# Interface changes in a minibinder for YcgJ

The target is the bacterial putative methyltransferase YcgJ: MTAIYDRIGIGYARQRRPDSRIARTIHDALGDARHVLNVGAGTGSYEPGDRTVTALEPSAEMIGQRPPEAAQACQGTAEAMPFADDRFDAAMAILTVHHWADLEAGLREMRRVAMGPLVILSFDPQSLYFWLADYIPDIIALDQPVMPKIETFEAILGPCEVKAVPVPHDCTDGFLGAYWQRPHAYLDPQVRASISTFAKLDTIADALAKLEQDIGSGDWQARHGHLMELENLDVGYRLVVAQPISKNE

The starting design is a three-helix minibinder of 63 residues: MKELREMEFLELYKVAKELGISAQKIVEIRMKLRREDPGGDYDEIFEKFKKKLIKVIKERKKQ

The site lies mainly on two target segments, P125 to I140 and A222 to D234. Binder helix 1 rests against target A222, R223, H226 and E229. Helix 2 spans target L230, the loop around Y129, and acidic D134, while helix 3 meets target R223 and H224. All structures and binding effects here are computed, and only experiments could confirm them.

Each mutant is made from and compared with the current lead, initially the starting design.

## 1. Y13R, K17R, R30N and P38K

This mutant is predicted to bind far more weakly. In the starting binder, Y13 hydrogen-bonds to target E229, K17 and R30 form salt bridges with target E229 and D134, respectively, and P38 grazes target P137. The mutant cannot be placed reliably, so the cause is unresolved.

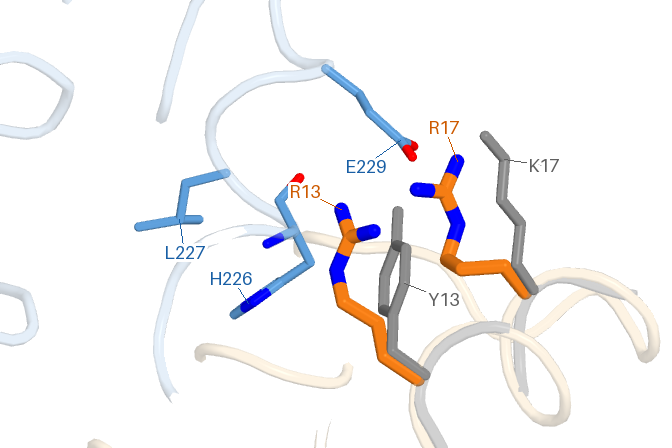
Y13R and K17R laid onto the earlier pose, with old side chains gray, new ones orange, and target H226, L227 and E229 blue. Dashes in these pictures mark polar contacts in a single prediction; the description keeps to bonds found in a majority of the models.

## 2. L10S and R30S

Computed binding goes down with this pair. Binder L10 sits against target A222, G225 and H226, and R30 reaches target W131 and D134. Small, polar serines probably cover these surfaces poorly, although no dependable model of the complex confirms this.

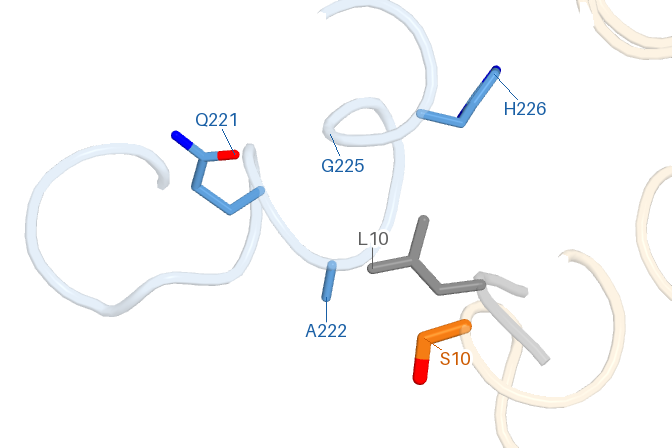
L10S beside target Q221, A222, G225 and H226.

## 3. F9A and K32R

The mutant is predicted to bind more tightly and becomes the current lead. Binder F9 lies against target R223 and H226, whereas A9 only brushes A222. K32R removes a marginal contact with target L128.

Binder I26 now reaches target H226, and binder Y13 trades its hydrogen bond to target E229 for one to the R223 backbone. Removing the bulky ring may let its neighbors settle closer, but the two changes are not tested separately.

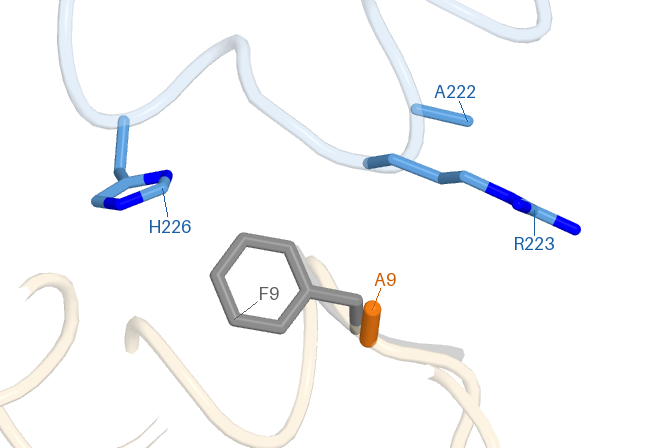
F9A with target A222, R223 and H226.

## 4. I26F and V27T

These helix 2 changes are predicted to be advantageous together, and both are carried forward. F26 keeps the contact with target H226, now through an aromatic ring. Where V27 only skims the surface, T27 hydrogen-bonds to target H226 and rests on L227, suggesting that a hydroxyl is useful at little cost in space. The backbones of binder A9 and L10 also gain hydrogen bonds to the backbone of target A222.

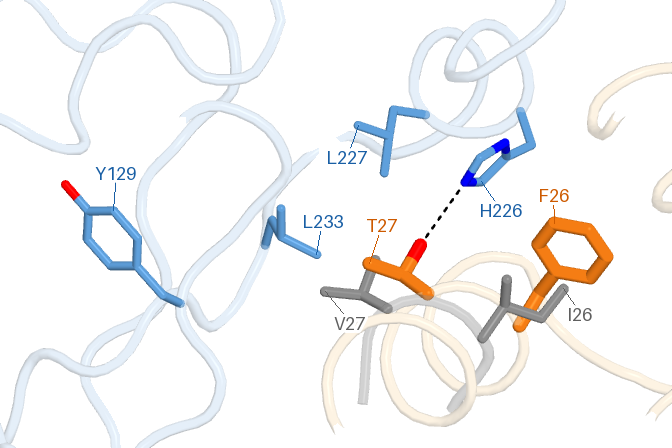
V27T and I26F among target Y129, H226, L227 and L233.

## 5. E28D, R30I, L53I and V56I

Computed binding goes up, making this mutant the current lead. R30I exchanges a salt bridge to target D134 for nonpolar contact with target H226. E28D gives up target L128, and positions 53 and 56 in helix 3 have no lasting target contact before or after.

The binder shifts, bringing Q24 and T27 onto target L230 and R35 onto target S127, while its D43 loses a salt bridge to target R223. The new packing may outweigh the lost charge pairs, though no single change can be credited.

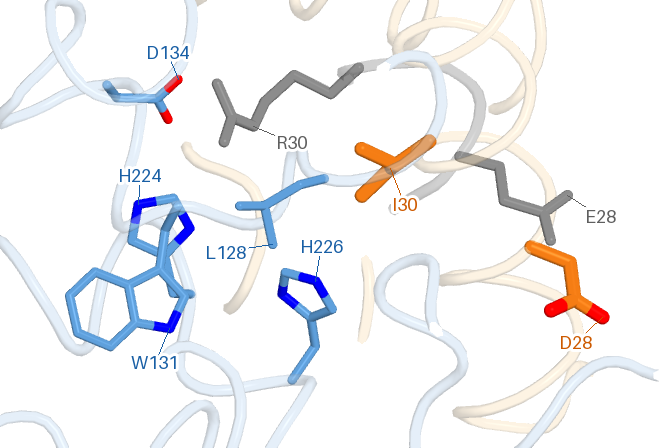
R30I and E28D with target L128, W131, D134, H224 and H226.

## 6. A9V and I30V

This pair is predicted to be severely damaging. V9 still touches target R223 but loses the backbone hydrogen bond to A222, perhaps because its branched side chain hinders a close approach. V30, one carbon smaller than isoleucine, no longer reaches target H226. Binder contacts from Q24 to target L230 and from R35 to target S127 also disappear.

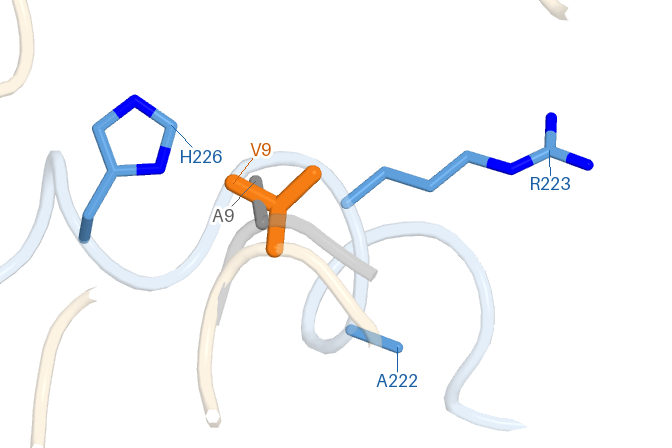
A9V next to target A222, R223 and H226.

## 7. T27Y and R34Y

With two new tyrosines in helix 2, computed binding goes down sharply. In the current lead, T27 meets target L230, and R34 lies on target Y129 while pairing with D134. Tyrosine may crowd position 27 and cannot supply the charge at 34, but the mutant has no reliable pose to check either idea.

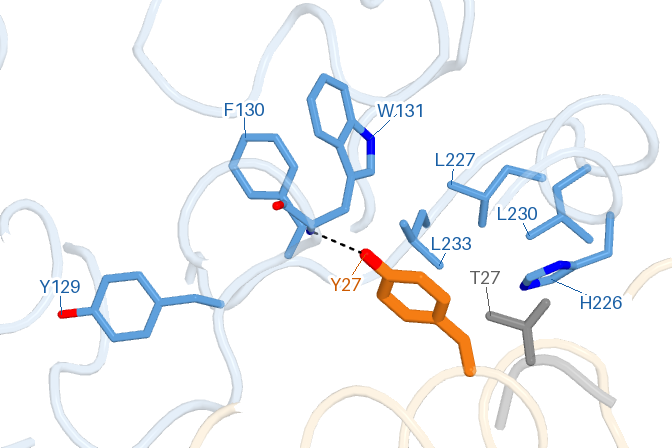
T27Y amid target Y129, F130, W131, H226, L227, L230 and L233.

## 8. Y13L, R34K, R35H and G39M

Much weaker binding is predicted for this mutant. Y13L removes the hydroxyl that can bond to target E229. R34K keeps a positive charge but loses the guanidinium group facing target D134. The other changes replace R35, which touches target S127, and a flexible loop glycine near target I140. The new binding geometry is too uncertain to assign blame.

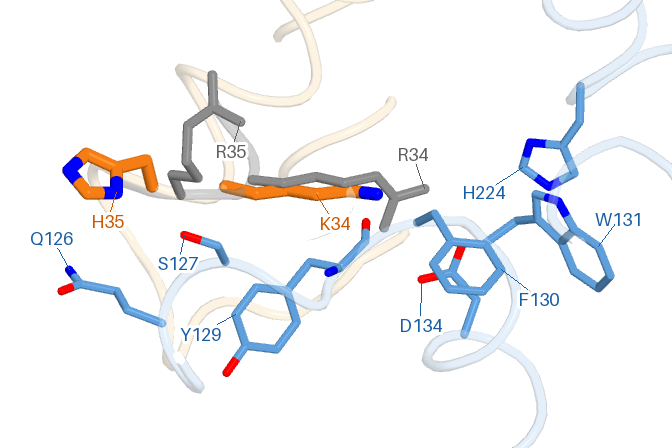
R34K and R35H laid onto the earlier pose, near target Q126, S127, Y129 and D134.

## 9. E8V, A9M, A23I and Q24S

The combination is predicted to be highly damaging. In the current lead, E8 and A9 sit against target A222, and A23 and Q24 against target L230. Enlarging both alanines could obstruct these close approaches, although no trustworthy pose is available.

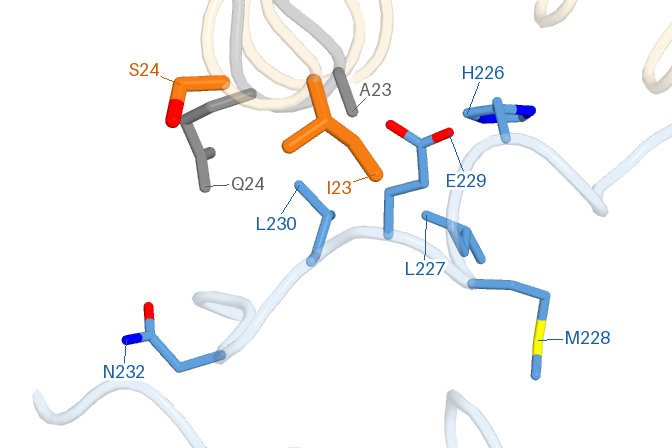
A23I and Q24S overlaid on the earlier pose, with target H226 to L230 and N232.

## 10. K17M and I30E

Computed binding goes down steeply. M17 cannot keep the salt bridge to target E229, and E30 replaces nonpolar contact with target H226 by a negative charge near target D134. Lost attraction and added repulsion plausibly both contribute. The binder moves, and its A9 loses the backbone bond to target A222.

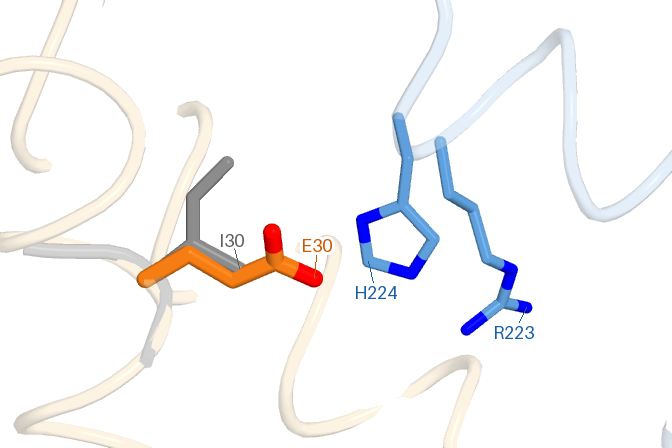
I30E with target R223 and H224, the old binder laid onto the new pose.

## 11. A9F, V15I, F26I and I30R

This mutant, which restores three starting residues, is predicted to bind much more weakly. F9 again covers target R223 and H226, I26 scarcely reaches H226, and I15 stays off the interface. R30 regains its salt bridge to target D134 and hydrogen-bonds to H224. However, the pose shifts and the backbone bonds to target A222 are lost, which suggests that the recovered contacts are poor compensation.

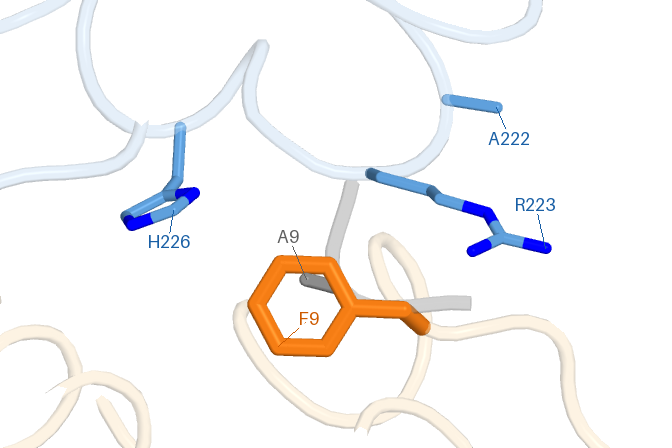
A9F alongside target A222, R223 and H226.

## 12. E8M, Y13K, Q24F and R34F

These changes are predicted to be strongly damaging. They remove the binder's Y13 ring from target H226 and its R34 charge from target D134. They also put hydrophobic side chains where E8 meets target A222 and Q24 meets target L230. The mutant has no well-defined placement, so its contacts offer no explanation.

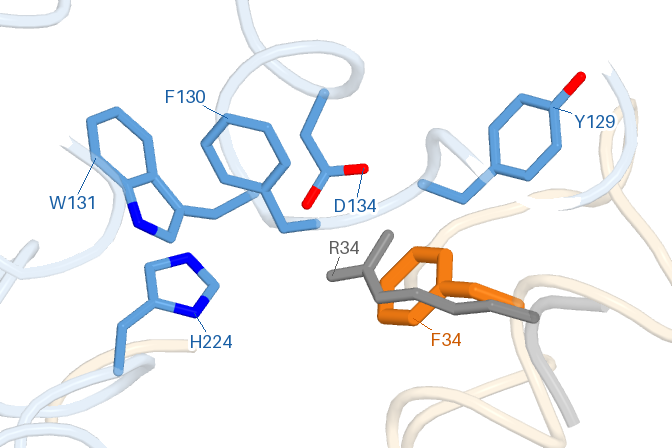
R34F laid onto the earlier pose, with target Y129, F130, W131, D134 and H224.

## 13. A9L and P38D

The mutant is predicted to bind more weakly. L9 retains both the backbone bond to target A222 and the contact with R223, while P38D loses a faint loop contact with target Q144. Helix 3 gains contacts with target R223, but binder A23, I30 and R35 release target L230, H226 and S127, respectively. The cost may therefore lie in a looser helix 2 interface.

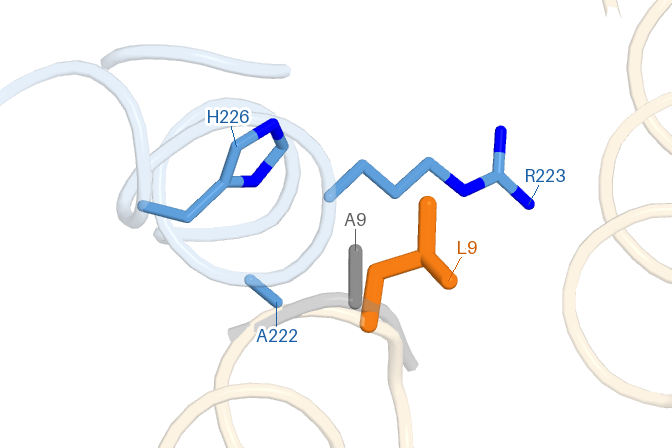
A9L near target A222, R223 and H226.

## 14. A23E and R35M

Computed binding goes down by a large margin. Binder A23 and R35 normally meet target L230 and S127. In the shifted mutant, E23 pairs with target K200, and M35 lies against target I8, Y12 and A193. Binder L10 loses its packing on target A222 and G225, and binder Y13 its hydrogen bond to target E229, so the new contacts seem to come at the expense of helix 1.

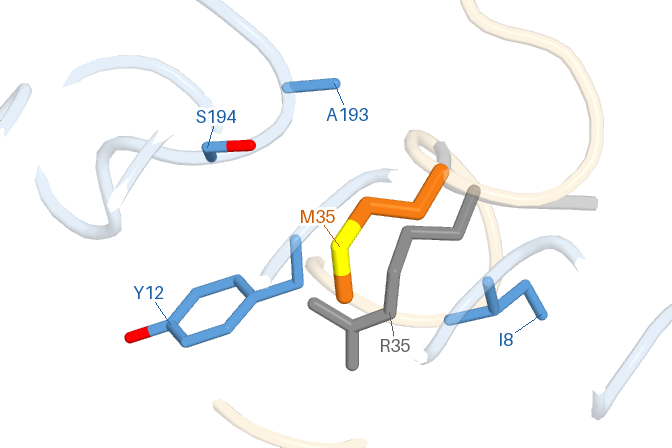
R35M with target I8, Y12, A193 and S194, the old binder laid onto the new pose.

## 15. E8R, Y13L, A23T and M31V

This set is predicted to bind far more weakly. R8 brings a positive charge near target R223, probably causing repulsion. L13 still touches target H226 but cannot hydrogen-bond to E229. T23 stays on target L230, while M31V moves its contact from target F130 to Y129. Binder L10, Q24 and I30 also lose packing.

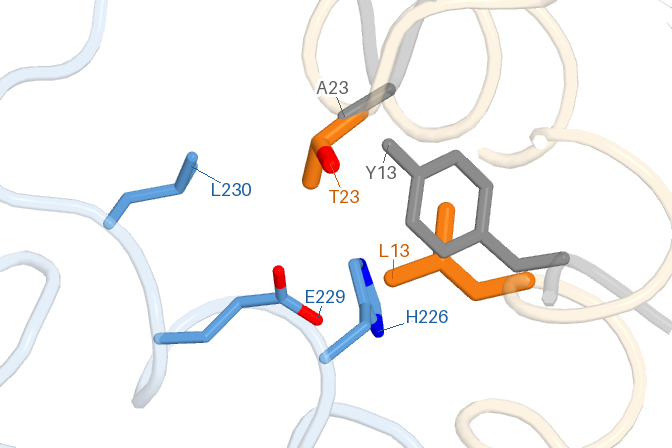
A23T and Y13L with target H226, E229 and L230, the old binder laid onto the new pose.

## 16. Y13K, Q24I, M31Y and G39M

Together these changes are predicted to be very damaging. They replace binder side chains that meet target H226 and E229 (Y13), L230 (Q24) and F130 (M31), along with the loop glycine. Losing the tyrosine at 13 is a plausible contributor, but the mutant's pose is unreliable.

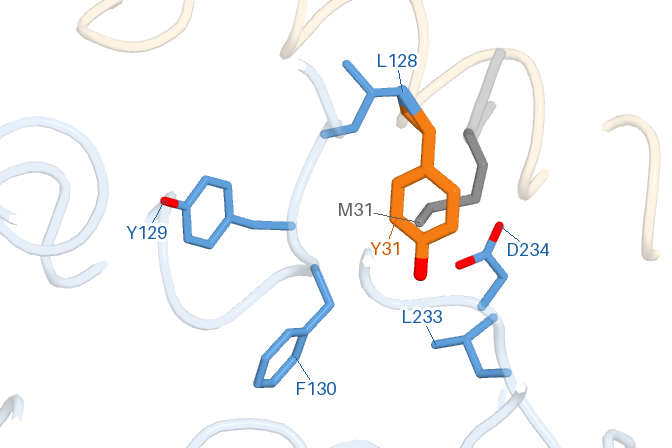
M31Y among target L128, Y129, F130, L233 and D234.

## The best design and what the predictions favor

Mutant 5 is the best design: MKELREMEALELYKVAKELGISAQKFTDIIMRLRREDPGGDYDEIFEKFKKKIIKIIKERKKQ

It carries F9A, I26F, V27T, E28D, R30I, K32R, L53I and V56I, and is predicted to bind far more tightly than the starting design.

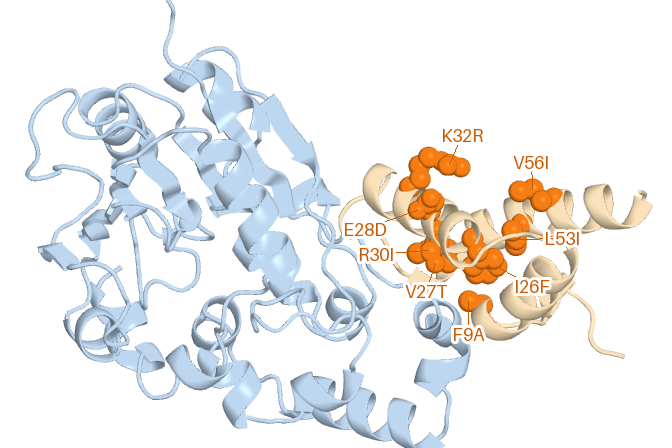
The final complex, with the target pale blue, the binder pale orange and side chains that differ from the start as orange spheres.

Because every mutant combines changes, preferences at single positions are inferences. On binder helix 1, the predictions favor a small alanine at 9 and leucine at 10, with both backbones bonded to target A222. They also favor tyrosine at 13 to cover target H226 and hydrogen-bond to E229, and lysine at 17 to pair with that same glutamate.

On helix 2, they favor aromatic F26 and nonpolar I30 against target H226, with small A23 and uncharged Q24 and T27 around target L230. Flexible M31 covers target F130, and arginines at 34 and 35 engage target D134 and S127. Helix 3 adds the Y42 ring against target D134, R223 and H224.

The predictions argue against residues larger than alanine at binder positions 9 and 23, positive charge at 8 near target R223, negative charge at 30 near target D134, and replacing binder Y13 or R34. Overall, they favor a close fit from target A222 to L230, flanked by salt bridges to target E229 and D134, over extra charge pairs that disturb that fit.